Side-chain edits in a minibinder against the Mth938-like domain-containing protein

The target was the Mth938-like domain-containing protein, used here as a sequence that may represent a single domain. The site lay where a helix met neighbouring strands and loops, and it combined nonpolar side chains with several charged ones.

Target sequence: MRQPPSIDAWGGGGFRVAGVWRPGSLLILDDQPRDWAVSALSDLTPEAFAEVFAAGGAVEFVLLGTGLNNALPPRPVRDALKAAGVGLEFMSTEAAARTYNVLASEGRRLAAALIAV

Starting binder, a helical miniprotein of 85 residues: DEEEEEEERSEAFRAMLREFNRFVRGLDREEDREEVFEEALRFLREARRRLSPRDFWRFLIRFVDKMGRRSGEEDLIELLRALRR

Predicted complex (target, then binder):
């Protein structure tokens, strides 16, 4: 049985995931929280999703938290995820964290990529 | 608003999302929780029936985002559990 981590808190430049504080941006992939070296949406590139691409089709969607406010991700990022057959939905980081918690508990396989606020 | 380029998705998806957004905007916070729960479940079941699996995923993500601004996380999880039956 899969046990996706829960995102218990966000803000202050990081996230609490499964009770453990993690400074910086967060990538949850294959139900494992990982450090994500992305600090702002404007600096986001396809290379930030290298681990998602390496998962070889196991990821149906990336849920992207864009920071304090919802904003359109850069075109190269959108194109790269589309070319890899990975769905992309984006929203503010707060909304993305809440949405991830609900959808992961429902048993869906999605990645969360959350820019810290 | 002209959404031709952004409306490459199926017309059913856009129609479902518009109906749902109207529902959310029209909700009275004093409404019966059970009635809201049942209506929300109806939207999810209709979306699952009408939409491709990929479009249903997109609808579900937007649904959870919009409802999460009004409802607690526990209520949404209960709703999704009811949907799985």
């Amino acid at each position: 049985m899969r046990q996706p981590p829960s995102i218990d808190a966000w803000g202050g430049g990081g996230f609490r995931v499964a009770g453990v504080w993690r400074p910086g941006s967060l990538l949850i992939l294959d139900d494992q929280p990982r450090d994500w070296a992305v600090s702002a949406l404007s600096d986001l590139t396809p290379e930030a999703f290298a681990e998602v691409f390496a998962a070889g089709g196991a990821v149906e969607f990336v849920l992207l938290g864009t920071g304090l406010n919802n904003a359109l991700p850069p075109r190269p990022v959108r194109d790269a995820l589309k070319a890899a057959g990975v769905g992309l939905e984006f929203m503010s980081t707060e909304a993305a964290a809440r949405t991830y918690n609900v959808l992961a508990s429902e048993g869906r396989r999605l990645a969360a990529a959350l820019i810290a606020v | 608003d002209e959404e031709e380029e952004e409306e490459e998705r199926s017309e059913a998806f856009r129609a479902m999302l518009r109906e749902f957004n109207r529902f959310v905007r029209g909700l009275d916070r004093e409404e019966d929780r059970e009635e809201v729960f049942e209506e929300a479940l109806r939207f999810l079941r209709e979306a699952r029936r009408r939409l491709s699996p990929r479009d249903f995923w997109r609808f579900l993500i937007r649904f959870v985002d919009k409802m999460g601004r009004r409802s607690g996380e526990e209520d949404l999880i209960e709703l999704l559990r009811a949907l799985r039956r």

All structures and binding outcomes described here were computed, and none was measured in an experiment.

The starting binder faced the target with helices 3 and 4. On helix 3, W57, L60, I61, V64 and D65 lay along a patch formed by target F61, M91, T99, V102 and L103, while binder R58 and R62 made salt bridges with target E89. On helix 4, L76 and L80 rested against target V102, and binder R84 paired with target E106. Each design was made from the running best, initially the starting binder, and compared with it. Edits always refer to the binder, and target residues are labelled as such.

1. R84→N, near the end of helix 4, left computed binding about the same. The arginine had lain against target E106 and formed a salt bridge with it, whereas the shorter, neutral asparagine made a hydrogen bond to the same residue. Binder R54 also gained a contact with target F61. These new interactions may have offset the lost charge pair. The edit was not carried forward.

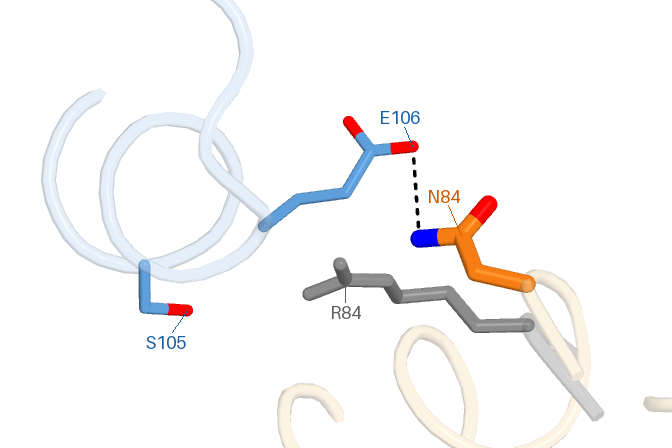
The R84→N edit beside target S105 and E106, with the old side chain in gray, the new one in orange and target residues in blue. Each close-up shows one of several predicted models, with close polar atoms joined by dashes; the text counts only contacts that most of the models share.

2. With E73→I/L76→F, both in helix 4, computed binding went down. E73 had only grazed target N101 and V102, and L76 had sat against target V102. The variant could not be placed reliably on the target, so its contacts were unknown. An aromatic ring may have been too bulky for the leucine's space, but the two edits were not separated. Neither was kept.

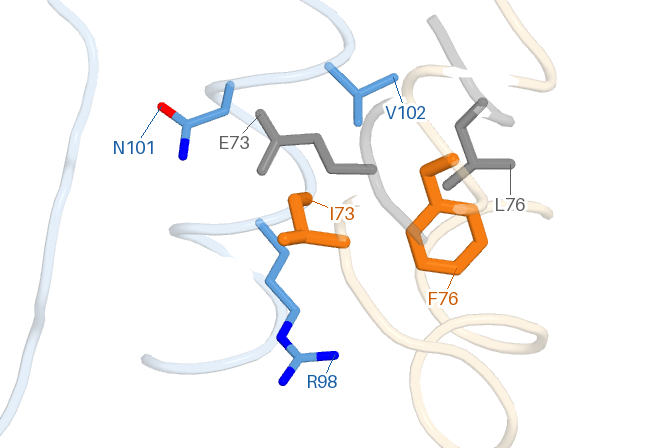
The E73→I/L76→F edits, shown with target R98, N101 and V102.

3. I61→W/L80→V sent computed binding sharply down. I61, on helix 3, had occupied the middle of the interface, touching target F61, E89 and L103, while L80 on helix 4 had met target V102 and E106. No dependable arrangement of the complex emerged. Tryptophan could have crowded the centre and valine could have fallen short of the target helix, though neither effect was isolated. The starting binder remained the running best.

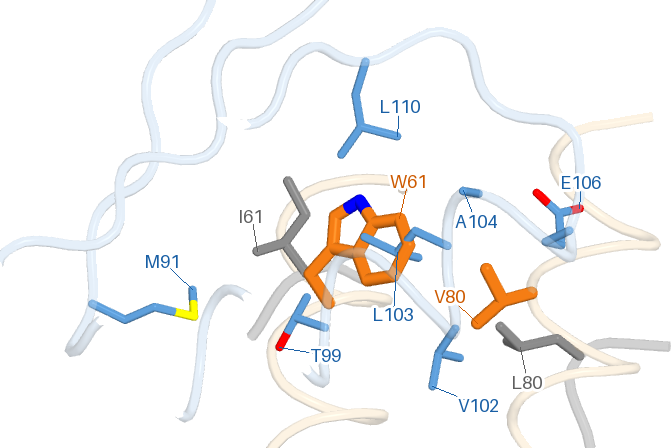
The I61→W/L80→V variant laid onto the earlier design's pose, with target residues including M91, T99, V102, L103 and E106.

4. W57→F/L60→I, on helix 3, raised computed binding. W57 had hydrogen-bonded to target E60 and leaned on target F61, L103 and R108. The smaller phenylalanine gave up that bond and settled against target E60, F61 and R108. Binder L60 had packed against target L103, but I60 only brushed target L103 and R108. Nearby, binder R54 gained packing with target F61 and a hydrogen bond to the backbone of target G85, and binder R58 added packing with target E89. The smaller ring may have let this end of the helix seat more closely, although the edits were tested only together. This design became the running best.

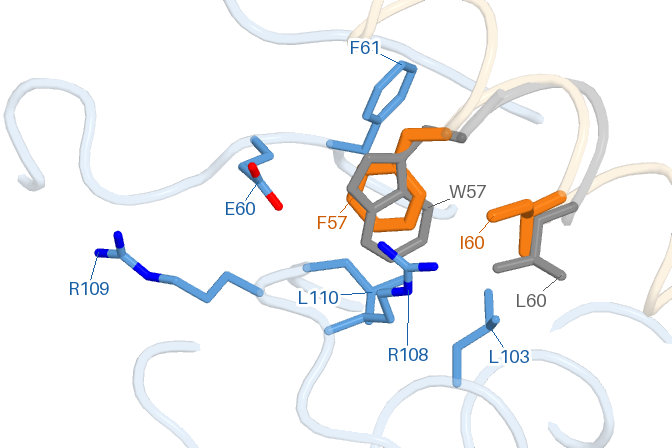
The W57→F/L60→I edits among target E60, F61, L103, R108, R109 and L110.

5. Computed binding fell steeply with R54→Y/I61→T, both in helix 3. Tyrosine stayed against target F61 and reached target G87, but lacked the arginine's hydrogen bond to target G85. Threonine retained only target E89 among the isoleucine's partners, losing target F61 and L103. Binder F57 also exchanged target R108 for target E89, and binder R58 came away from target F61. A small polar residue probably suited the nonpolar centre poorly, but either edit could have contributed. Both were discarded.

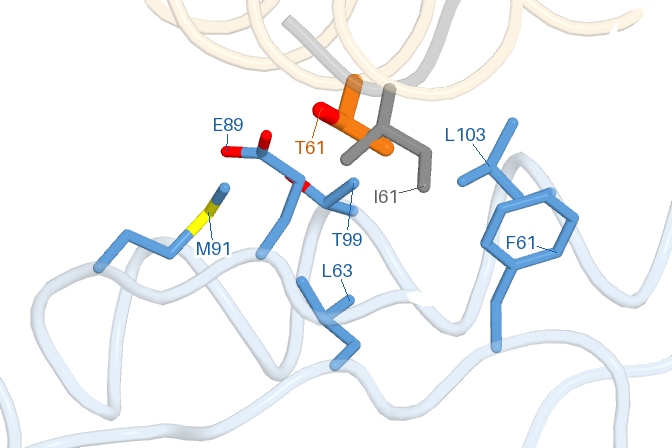
The I61→T edit, shown with target F61, L63, E89, M91, T99 and L103.

6. I61→K/R62→K produced a large drop in computed binding. In the running best, I61 had covered target F61 and L103 beside target E89, with which binder R62 formed a salt bridge. The variant's position on the target was too uncertain to assign contacts. Lysine preserved the positive charge at position 62, so the cost of burying a charge at position 61 seemed the likelier cause, though this was not tested alone. The running best was unchanged.

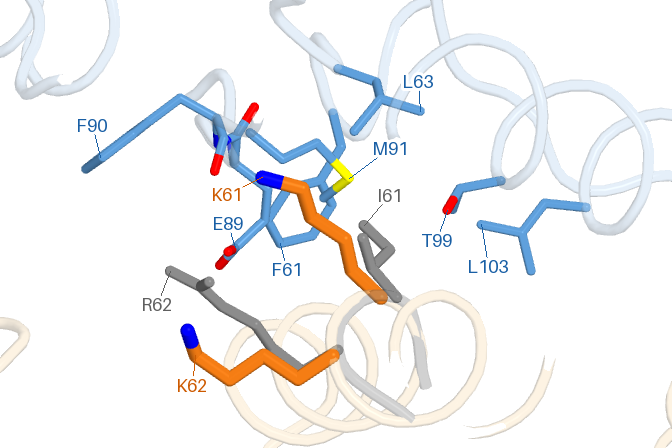
The I61→K/R62→K variant superimposed on the earlier design's pose, with target residues including F61, E89, M91 and L103.

7. After I77→H/R81→K in helix 4, computed binding was essentially unchanged. Both original residues had touched target E106, R81 through a salt bridge as well. Histidine instead lay against target V102 and hydrogen-bonded to target S105, while lysine made no persistent contact. The gains at one position may have balanced the losses at the other. The pair was not retained.

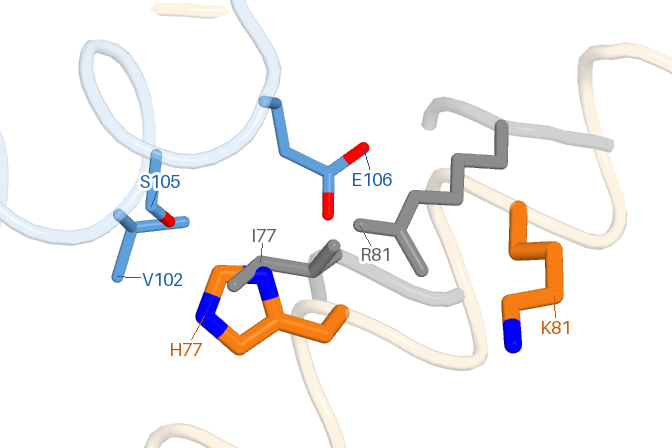
The I77→H/R81→K edits next to target V102, S105 and E106.

8. R58→W, on helix 3, lowered computed binding. Tryptophan still lay against target F61 and E89, but a hydrogen bond replaced the arginine's salt bridge to target E89, and binder R62 lost its own bridge to that glutamate. Because the packing partners were preserved, the lost charge pairing was the most plausible explanation. Arginine stayed at this position.

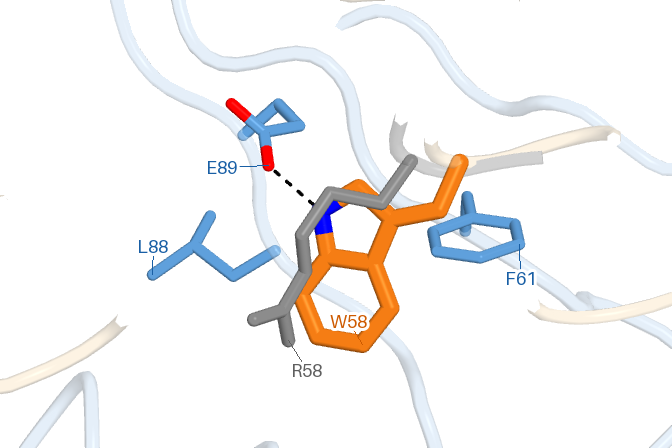
The R58→W edit, shown with target F61, L88 and E89.

9. Computed binding went down with I61→V/E73→N. Valine, one carbon smaller than isoleucine, kept contact with target E89 but no longer reached target F61 or L103. On helix 4, E73 had rested on target V102, whereas asparagine only skimmed target N101 and V102. The losses at position 61 matched those seen with threonine, suggesting that reach mattered as well as nonpolar character, although the second edit may have shared in the decline. Neither was adopted.

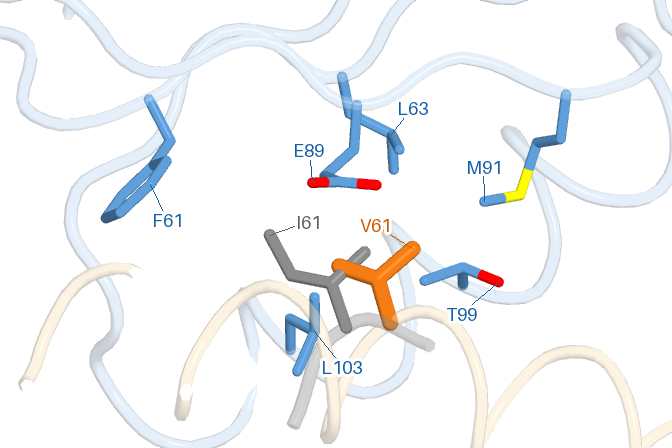
The I61→V edit among target F61, L63, E89, M91, T99 and L103.

10. R54→S reduced computed binding. From the early part of helix 3, arginine had stretched along target F61 and hydrogen-bonded to the backbone of target G85. Serine lost that bond and scarcely reached the ring. As a single edit, this suggested that the position benefited from a long side chain with a hydrogen-bond donor at its tip. R54 was retained.

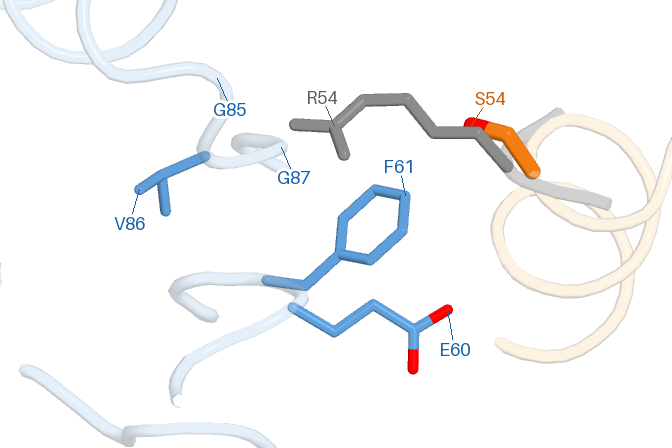
The R54→S edit beside target E60, F61, G85, V86 and G87.

11. With R54→K/I77→D, computed binding went far down. R54 had engaged target F61 and G85, and I77 had touched target E106, but the variant yielded no trustworthy model of the complex. Aspartate would have brought a negative charge close to target E106, and lysine might not have reproduced the arginine's backbone hydrogen bond. Their shares could not be told apart, and both edits were dropped.

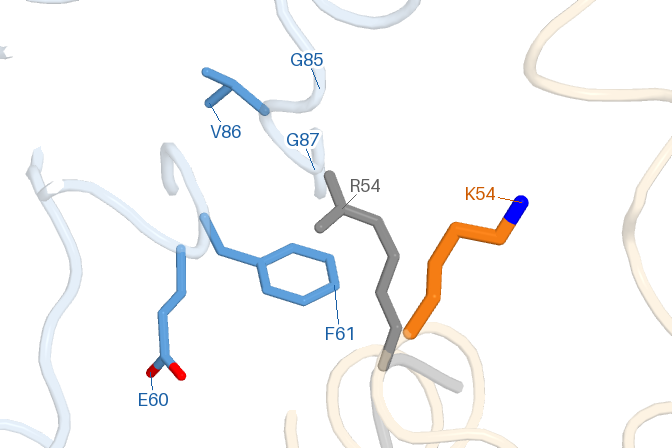
The R54→K edit, with the variant laid onto the earlier design's pose, near target E60, F61, G85, V86 and G87.

12. I77→K moved computed binding up. Isoleucine had placed a nonpolar group against the acidic target E106, whereas lysine lay against target V102. Its hydrocarbon stem probably suited the valine, and its positive tip may have been favoured near the glutamate, although no salt bridge was seen. Histidine had also reached target V102 in design 7 without a net gain, but there the R81 salt bridge had been lost at the same time. This design became the running best.

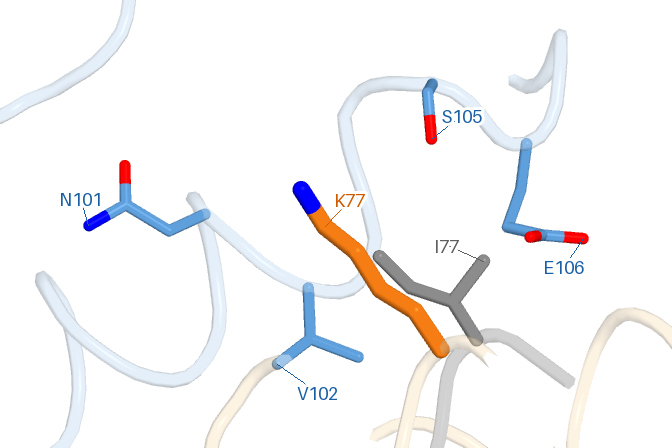
The I77→K edit, shown with target N101, V102, S105 and E106.

13. Computed binding declined after L76→N in helix 4. Both leucine and asparagine contacted target V102, so the contacts alone did not explain the result. A polar amide was presumably a poorer partner for the valine's methyl groups and more costly to remove from water. Leucine was kept.

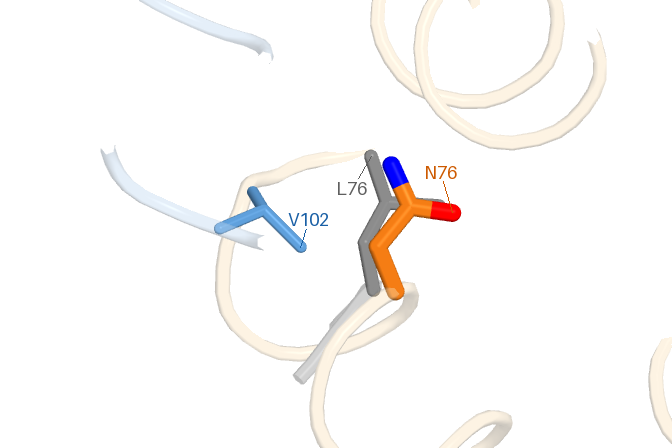
The L76→N edit beside target V102.

14. V64→S/E73→T brought computed binding down. V64, on helix 3, had nestled against target T99, V102 and L103, and serine made only glancing contact with them. On helix 4, threonine maintained the glutamate's contacts with target N101 and V102. The loss of nonpolar packing at position 64 was therefore the more likely cause, though it was not isolated. The running best stood.

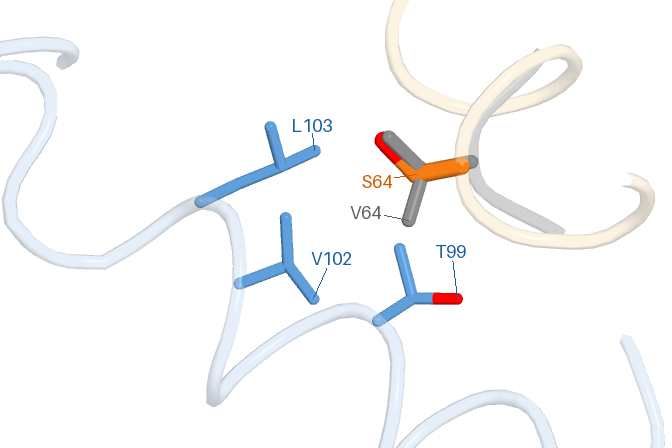
The V64→S edit, shown with target T99, V102 and L103.

15. With D1→S/I60→L, computed binding went up. Position 1, at the binder's amino terminus, had no lasting contact with the target as either residue. The helix 3 edit restored the starting leucine, which lay against target L103, as I60 had also done in the running best. The contacts thus offered no clear explanation. Leucine generally favours helices more than isoleucine does and may have fitted better, but a contribution from serine could not be excluded. Both edits were carried forward in the new running best.

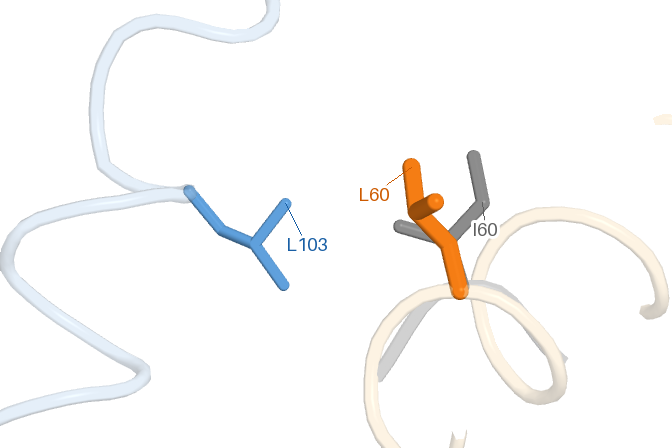
The I60→L edit next to target L103.

16. E5→R/P53→S made no appreciable difference to computed binding. Position 5, in helix 1, did not engage the target before or after the edit. P53, in helix 3, had been at the edge of contact with target R108, and serine formed hydrogen bonds to that residue, including one through its backbone. Such bonds at the rim may have gained little over bonds to water. The edits were not kept.

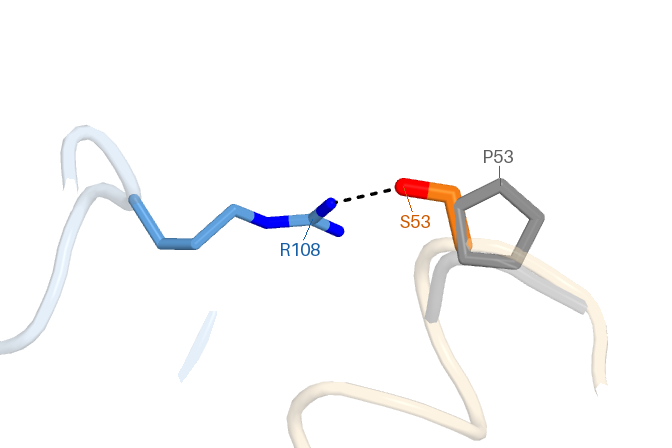
The P53→S edit beside target R108.

Design 15 was the best overall. It differed from the start by D1→S/W57→F/I77→K, position 60 having returned to leucine. Its computed binding was far above that of the starting binder, and its interface was predicted with confidence.

Final binder sequence: SEEEEEEERSEAFRAMLREFNRFVRGLDREEDREEVFEEALRFLREARRRLSPRDFFRFLIRFVDKMGRRSGEEDLKELLRALRR

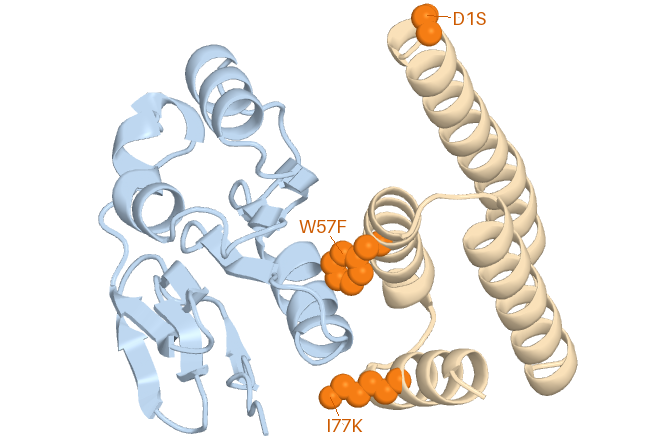
The whole final complex, with the target in pale blue, the binder in pale orange and side chains that differ from the start as orange spheres.

Taken together, the predictions favoured a closely fitted nonpolar centre on the binder: isoleucine at 61 against target F61 and L103, leucine at 60 against target L103, valine at 64 against target T99, V102 and L103, and leucine at 76 against target V102. Phenylalanine at 57 lay against target F61 and R108 in the best design, although it was never tested alone.

Around that centre, they favoured long, positively charged side chains. In the final model, binder R58 and R62 paired with target E89. Binder R54 lay along target F61, bonded to the backbone of target G85 and formed a salt bridge with target E60, while binder K77 rested on target V102 and bonded to the backbone of target N101. Binder positions 53, 81 and 84 appeared more tolerant of the edits tried.

The changes to avoid, judged by computed binding, were shortening R54, replacing R58 with a neutral aromatic residue and making L76 polar. Paired edits also argued, less directly, against a smaller, bulkier, polar or charged residue at binder position 61, a small polar one at 64, and an acidic one at 77 near target E106.